Designing a minibinder for the flagellar protein FliS

The only tryptophan in this FliS sequence, from Eubacteriales, lies in a largely helical site that mixes nonpolar and charged side chains.

Target sequence: MQSNAIFQYKQQSVSTMSRGEQLILLFDEVIKNLHHASLLMKQNDYTNSEKCTEKCKNIFQYLSSVLNFKYPISKELYDLYYFCNQQIIRSEIRRDPQLLDDLLPLVNEMRDTWVQAEKLVHMKK

Starting 64-residue binder: MKLKSPEEIYEYGKKIFSDGLSDERKLEYYAASKNFPPNSAEYIEMLVNGEITIKEFLELIKKE

The predicted pose of the binder on its target:
């Protein structure tokens, strides 16, 4: 049997969040941490910046793992998420916050697309 | 399109997600992206609220 201590955190409120809302929430978390990591790099606080970028890289890796490859377009998303992680890694190696700042517009466009798609899913006609 | 320089991949991604997607294509990308396991909502909320670390989240979500 699994450890039940962690599973006891299930709550009525979390059961109402759609899968689409979960996707949007993860993208918002990436955006927040990219901003924060860039700011910390500009302050030469590379140790705390890496905590933020590590979170972003793991989120993108998780998003890649839940792609439904029944859809051919998932290959494009996989490549794009891989690219995002490569840019984050380059930023860490070079200590270059501009690479994070340059990534943010793209991540925001993806997030906006998910918001628009969620609206479409909830439209009746 | 084939993968190319970082600049080319970036511009390709921007083109796809800016004004380049019909409503049908938006829904298709969305459907492909939201394949989360049944119990993921609680863990995602906990991660975002700072209640668990990313390492803890990844361990929890793997357990199903």
């Amino acid at each position: 049997m699994q450890s039940n201590a962690i599973f006891q955190y299930k709550q009525q409120s979390v059961s109402t969040m759609s899968r689409g809302e979960q996707l949007i929430l993860l993208f918002d978390e990436v955006i927040k941490n990219l901003h924060h990591a860039s700011l910390l790099m500009k302050q030469n606080d590379y140790t705390n910046s890496e905590k933020c970028t590590e979170k972003c890289k793991n989120i993108f890796q998780y998003l890649s793992s839940v792609l439904n490859f029944k859809y051919p377009i998932s290959k494009e998303l996989y490549d794009l998420y891989y690219f995002c992680n490569q840019q984050i890694i380059r930023s860490e190696i070079r200590r270059d916050p501009q690479l994070l700042d340059d990534l943010l517009p793209l991540v925001n466009e993806m997030r906006d697309t998910w918001v628009q798609a969620e609206k479409l899913v909830h439209m009746k006609k | 399109m084939k993968l190319k320089s970082p600049e080319e991949i970036y511009e390709y991604g921007k083109k796809i997600f800016s004004d380049g997607l019909s409503d049908e294509r938006k829904l298709e990308y969305y459907a492909a992206s939201k394949n989360f396991p049944p119990n993921s909502a609680e863990y995602i909320e906990m991660l975002v609220n700072g209640e668990i670390t990313i390492k803890e989240f990844l361990e929890l979500i793997k357990k199903e």

All structures and binding outcomes here come from computation, and none from measurement. Each variant is compared with its parent, the best design so far. Mutations are always in the binder, and target residues are marked FliS.

1. Problem: Does Leu27Val/Lys34Gln/Glu42Gly/Ile44Asn improve binding? Solution: No, a large regression is predicted. In helix 3, binder Ile44 lies against FliS Gln22, Leu25 and Leu26. Asparagine hydrogen-bonds to that glutamine but loses Leu25. A polar amide probably suits this leucine surface poorly, though the other mutations may contribute.

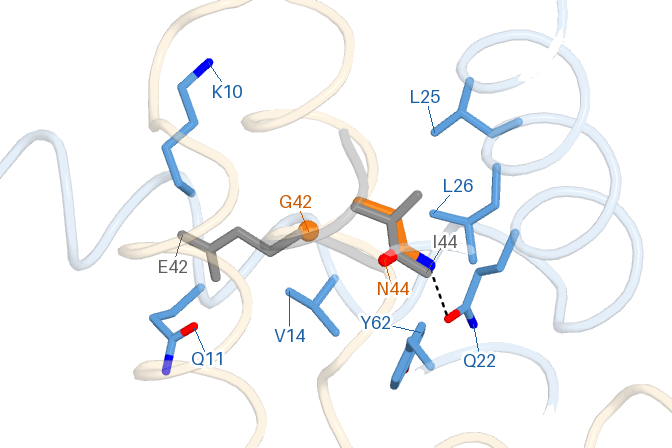
Ile44Asn and Glu42Gly, with old side chains in gray, new in orange, and FliS residues including Val14, Gln22, Leu25 and Leu26 in blue. Dashes in these pictures mark polar contacts in a single prediction; the text counts only contacts that most of the models share.

2. Problem: Does Arg25Leu/Val48Arg/Ile54Tyr/Leu58Ser undermine what the parent does well? Solution: Yes, predicted binding weakens. Binder Arg48 loses valine's packing against FliS Glu29, and in helix 4 the short Ser58 hardly reaches FliS Asn58. Binder Tyr54 adds a hydrogen bond to FliS Glu29, which apparently cannot make up for the losses.

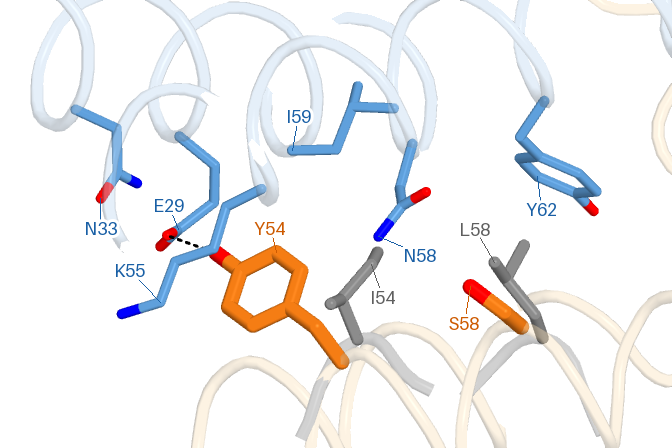
Ile54Tyr and Leu58Ser with FliS Glu29, Lys55, Asn58 and Ile59.

3. Problem: If the parent acquires Ala31Tyr/Phe36Gln, which way does binding move? Solution: Sharply downward, by prediction. From the binder's central loop, Phe36 nestles among FliS Arg19, Gln22, Leu23, Leu26, Tyr62, Leu63 and Val66. Glutamine holds only the arginine. Binder position 31 still meets FliS Tyr71, so the vacated, largely nonpolar pocket is the likelier cause.

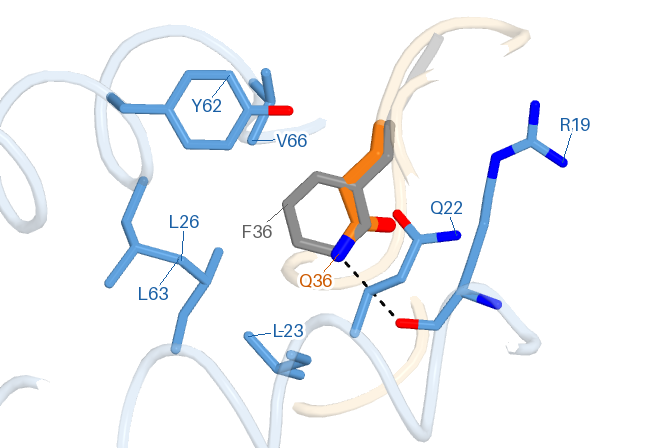
Phe36Gln with FliS Arg19, Leu23, Leu26, Tyr62 and Val66.

4. Problem: Is Tyr30Phe/Pro38Tyr likely to gain or lose affinity? Solution: It is predicted to gain, and becomes the parent. In helix 2, binder Phe30 keeps tyrosine's packing with FliS Leu23, Trp114, Ala117 and Val121 while giving up a hydrogen bond to FliS Glu118. The hydroxyl may not repay the cost of its burial. Binder Tyr38 makes no lasting contact but could alter the loop, so neither mutation earns sole credit.

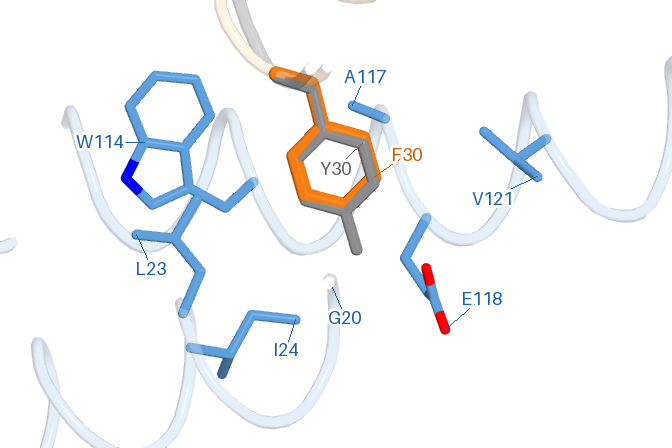
Tyr30Phe with FliS Leu23, Trp114, Glu118 and Val121.

5. Problem: Does Ser18Phe/Ala31Glu represent an improvement? Solution: No, modelled binding is far worse. Binder Phe18 adds packing from helix 1 onto FliS Pro105, Leu106 and Glu109, but its neighbour Phe17 loses FliS Trp114. Binder Glu31 sets a charge against FliS Tyr71, where a methyl group sits in the parent. Either change could be costly.

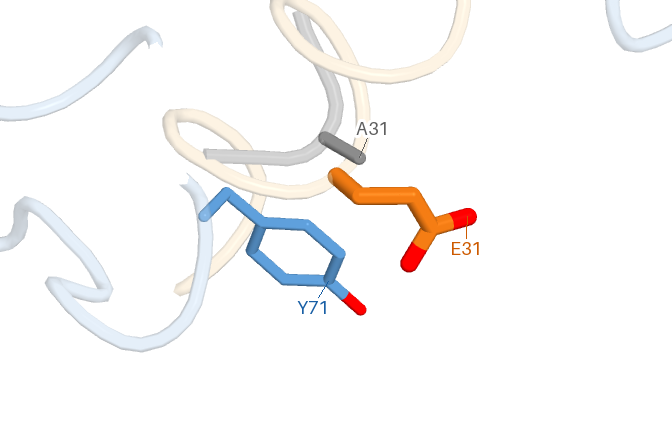
Ala31Glu with FliS Tyr71.

6. Problem: Does Tyr29Ala/Leu47Tyr undercut the parent's strengths? Solution: Yes, weaker binding is expected. Trimming binder Tyr29 in helix 2 removes a hydrogen bond to FliS Glu76 and contact with FliS Leu77. That plausibly outweighs the new reach of binder Tyr47 to FliS Ile59.

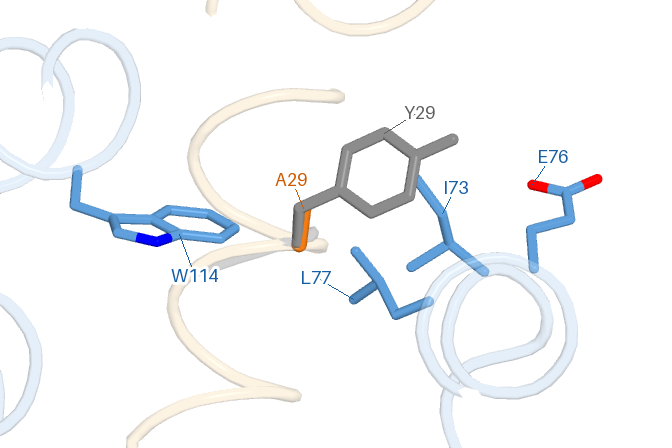
Tyr29Ala with FliS Ile73, Glu76, Leu77 and Trp114.

7. Problem: Suppose the parent takes on Phe30Arg/Asn35Gly; where does binding go? Solution: Steeply downward in the prediction. No reliable bound structure emerges, so the new contacts are unknown. Arginine is probably a poor substitute for the binder ring beside FliS Leu23 and Trp114, and glycine may loosen the binder's loop.

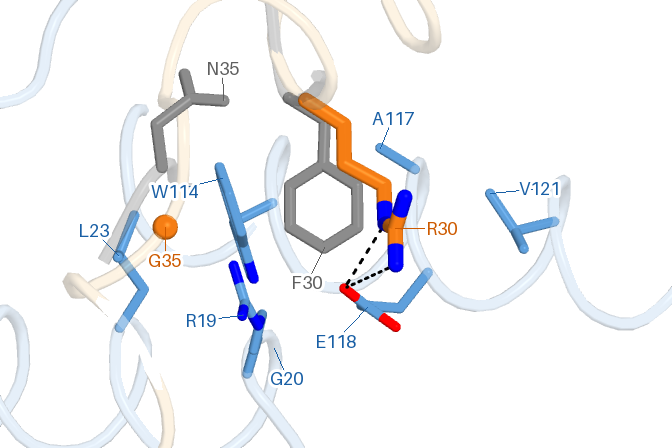
Phe30Arg and Asn35Gly with FliS Arg19, Leu23, Trp114 and Glu118.

8. Problem: Should Asn35Leu/Phe36Tyr raise or lower affinity? Solution: A large loss is predicted, and the binder cannot be placed with confidence. In the parent, Asn35 only grazes the target, while Phe36 sits among FliS Leu23, Leu26 and Leu63. That pocket may reject even an added hydroxyl, although the loop's new leucine could also be responsible.

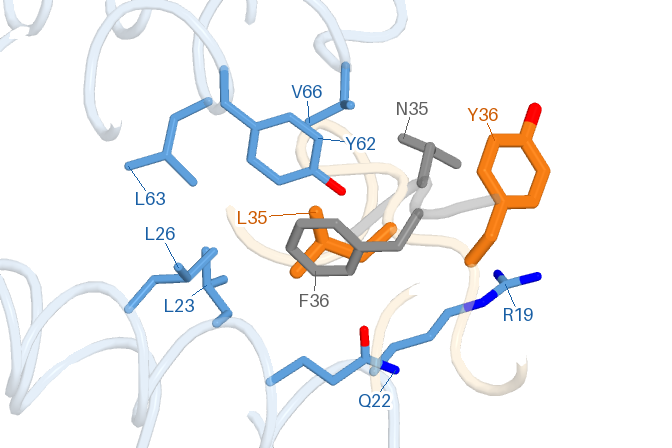
Phe36Tyr and Asn35Leu with FliS Leu23, Leu26, Leu63 and Val66.

9. Problem: Is Gly13Arg/Val48Trp an improvement on the parent? Solution: No, it is a severe predicted regression, with an uncertain binding geometry. Both mutations add bulk where small binder residues face the target, Gly13 near FliS Leu80 and Leu106, and Val48 against FliS Leu25 and Glu29. Crowding is a reasonable guess.

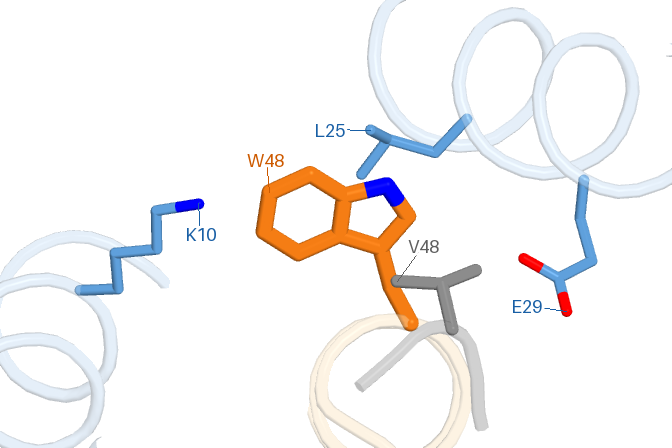
Val48Trp with FliS Lys10, Leu25 and Glu29.

10. Problem: Does Tyr10Glu/Phe30Tyr/Glu42Lys/Val48Ile undermine the parent's hold? Solution: Yes, computed binding falls greatly. In helix 1, binder Tyr10 hydrogen-bonds to FliS Gln87 and rests against FliS Asp102 and Leu103. Glutamate loses all of this, perhaps repelled by the aspartate. Binder Tyr30 regains its bond to FliS Glu118 without rescuing the variant.

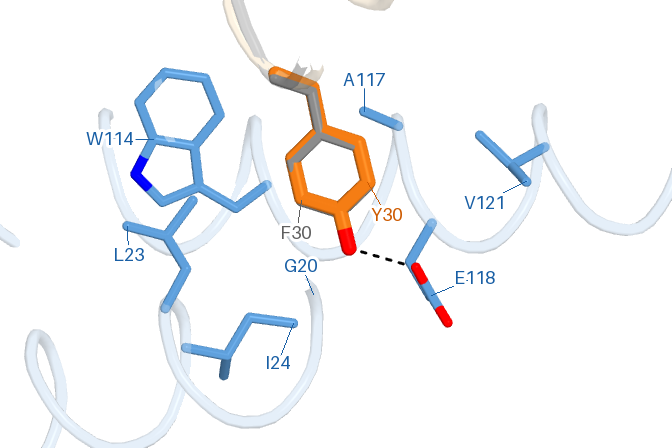
Phe30Tyr with FliS Leu23, Trp114, Glu118 and Val121.

11. Problem: With Leu27Tyr/Glu28Asp/Ser33Thr/Glu51Arg added, which direction would binding take? Solution: It is expected to drop a long way. In the parent's helix 2, Leu27 meets FliS Ala117, Leu120 and Lys124, and Ser33 meets FliS Leu23. Larger replacements might fit badly, but without a dependable structure the cause stays open.

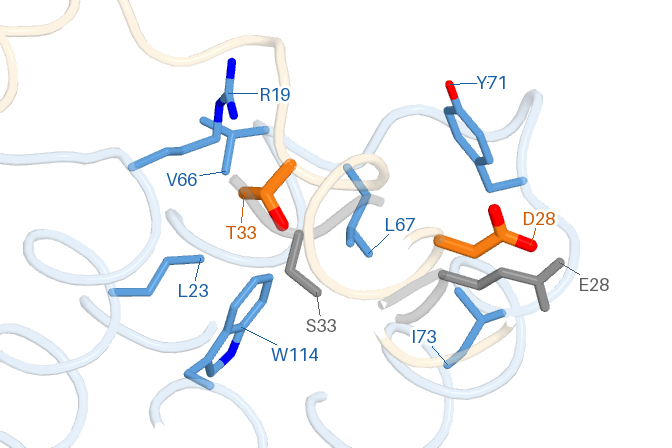
Ser33Thr and Glu28Asp with FliS Leu23, Tyr71, Ile73 and Trp114.

12. Problem: Is affinity likely to rise or fall with Ile9Leu/Ser40Asp/Glu42Gln/Ile54Arg? Solution: It is predicted to fall heavily. In the parent, Ile9 touches FliS Phe83 and Gln87, Ser40 hydrogen-bonds to FliS Gln22, and Ile54 lies against FliS Lys55. Arginine might be repelled by that lysine, but the modelled complex is too uncertain to tell.

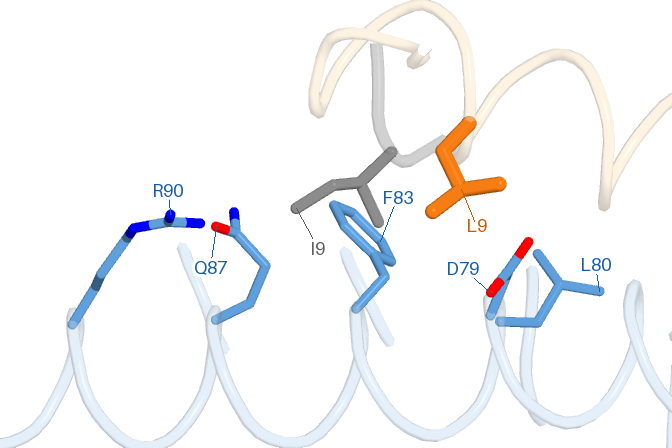
Ile9Leu with FliS Leu80, Phe83 and Gln87.

13. Problem: Does Leu47Glu/Leu58Arg bring better binding? Solution: No, the prediction is far worse. Binder Glu47 trades leucine's packing against FliS Lys55 for a salt bridge, but also approaches the negative FliS Glu29, which may cancel the benefit. Binder Arg58 bonds to FliS Gln61 and abandons the leucine's contacts with FliS Asn58 and Tyr62.

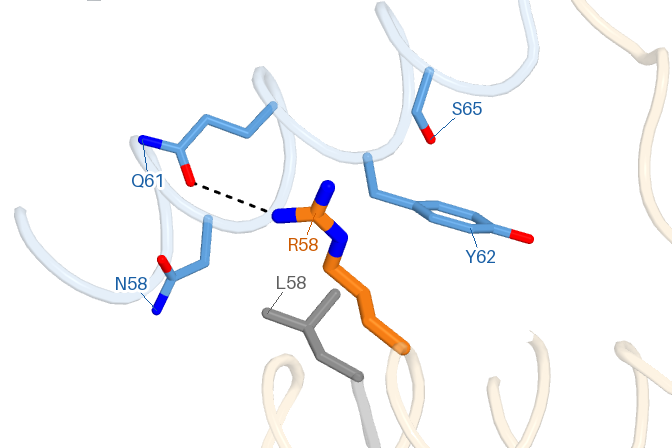
Leu58Arg with FliS Asn58, Gln61, Tyr62 and Ser65.

14. Problem: Does Ser33Gln/Phe57Trp erode what the parent achieves? Solution: Yes, predicted binding is much weaker. Binder Gln33 reaches beyond FliS Leu23 to hydrogen-bond with FliS Tyr81 and the backbone of FliS Leu63. Binder Trp57 stays on FliS Tyr62, but binder Leu58 loses that ring and binder Leu47 loses FliS Lys55. Burying an amide or accommodating the extra bulk may cost more than the new bonds return.

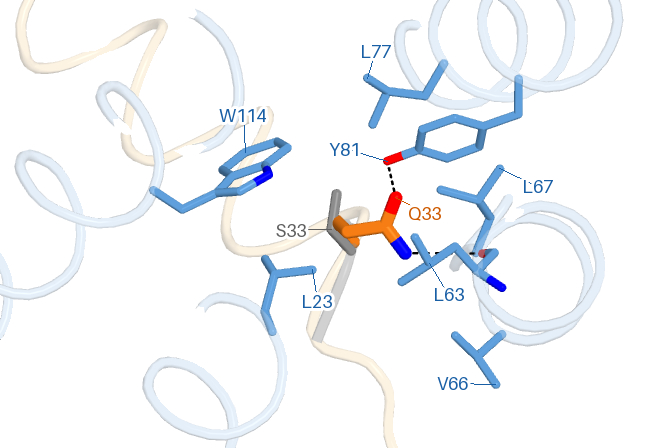
Ser33Gln with FliS Leu23, Leu63, Leu67, Tyr81 and Trp114.

15. Problem: If the parent acquires Lys14Arg/Tyr38Glu/Leu47Tyr/Ile54Tyr, which way does binding move? Solution: Upward, by prediction, and this variant becomes the parent. Where binder Lys14 only brushes FliS Leu106, arginine lies along FliS Pro105 and Leu106 and forms a salt bridge with FliS Glu109. Binder Tyr47 adds FliS Ile59 and bonds through its backbone to FliS Lys55. Binder Tyr54 leaves that lysine for FliS Tyr62 and bonds to the backbone of FliS Asn58, while binder Glu38 skims FliS Arg19. Each new tyrosine also appears in an earlier losing variant, so the benefit may depend on the combination.

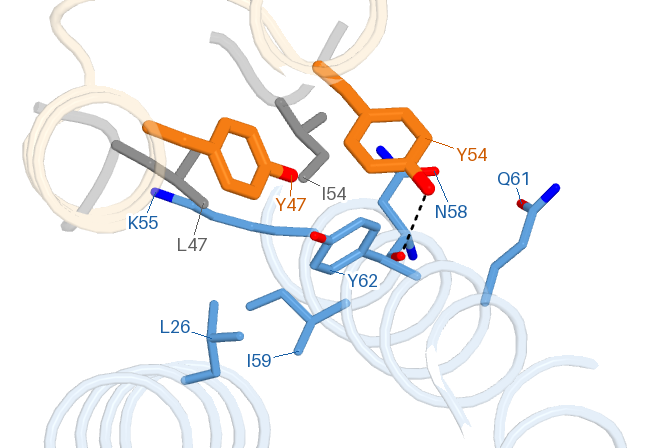
Ile54Tyr and Leu47Tyr with FliS Lys55, Asn58, Ile59 and Tyr62.

16. Problem: Is Leu27Glu/Phe30Arg/Ala32Gly/Phe36Asp likely to gain or lose affinity? Solution: A large loss is predicted, and the binder shifts on the target. Binder Asp36 gives up the phenylalanine's pocket. Binder Arg30 forms a salt bridge with FliS Glu118 but loses FliS Gly20 and Leu23. Charges appear to be poor replacements for these rings, though neither mutation is tested alone.

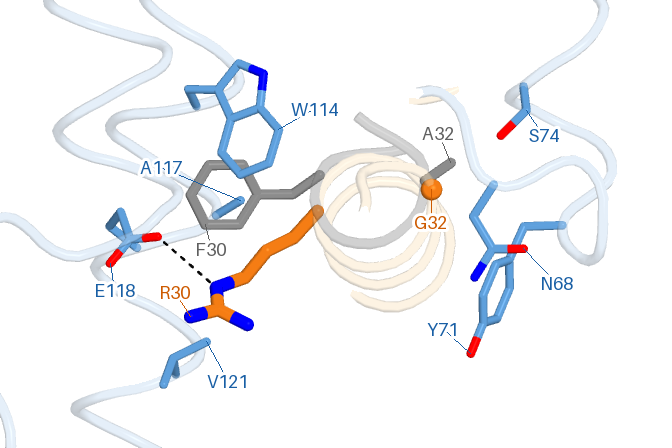
Phe30Arg and Ala32Gly with FliS Asn68, Ser74, Trp114 and Glu118.

The best design overall is variant 15, which carries Lys14Arg/Tyr30Phe/Pro38Glu/Leu47Tyr/Ile54Tyr. It is predicted to bind far better than the starting binder, with a confidently modelled interface.

Final sequence: MKLKSPEEIYEYGRKIFSDGLSDERKLEYFAASKNFPENSAEYIEMYVNGEITYKEFLELIKKE

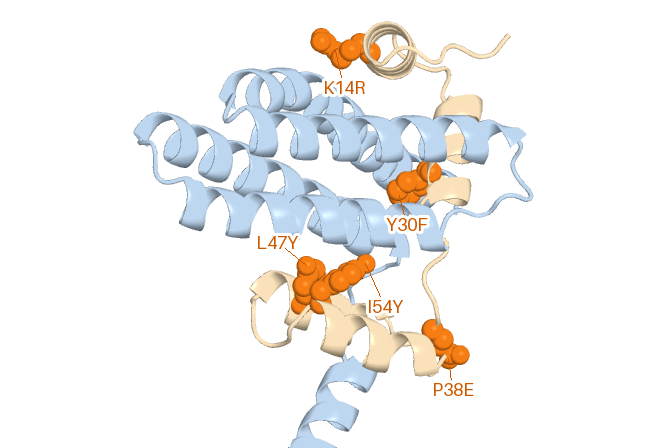
The final complex, with FliS in pale blue, the binder in pale orange, and side chains that differ from the start as orange spheres.

The predictions favor a binder built around aromatic side chains. Binder Phe36 fills the pocket lined by FliS Leu23, Leu26, Tyr62, Leu63 and Val66. Binder Phe17, Tyr29 and Phe30 gather around FliS Trp114, with the tyrosine also bonding to FliS Glu76.

On one flank, the favored design sets its Ile9 and Tyr10 against FliS Phe83 and pairs its Arg14 with FliS Glu109. On the other, it keeps aliphatic Ile44 and Val48 on FliS Leu26 and Leu25 and lays its Tyr47 and Tyr54 along the helix from FliS Lys55 to Tyr62. Binder positions 31 to 33 stay small.

Because mutations always come in groups here, the cautions are inferences. The predictions discourage polar or charged groups at binder position 36, arginine at 30, removal of the rings at 10 and 29, extra bulk at 31, 33 or 48, and an acid at 47 near FliS Glu29. They favor preserving nonpolar packing over trading it for a new hydrogen bond or salt bridge.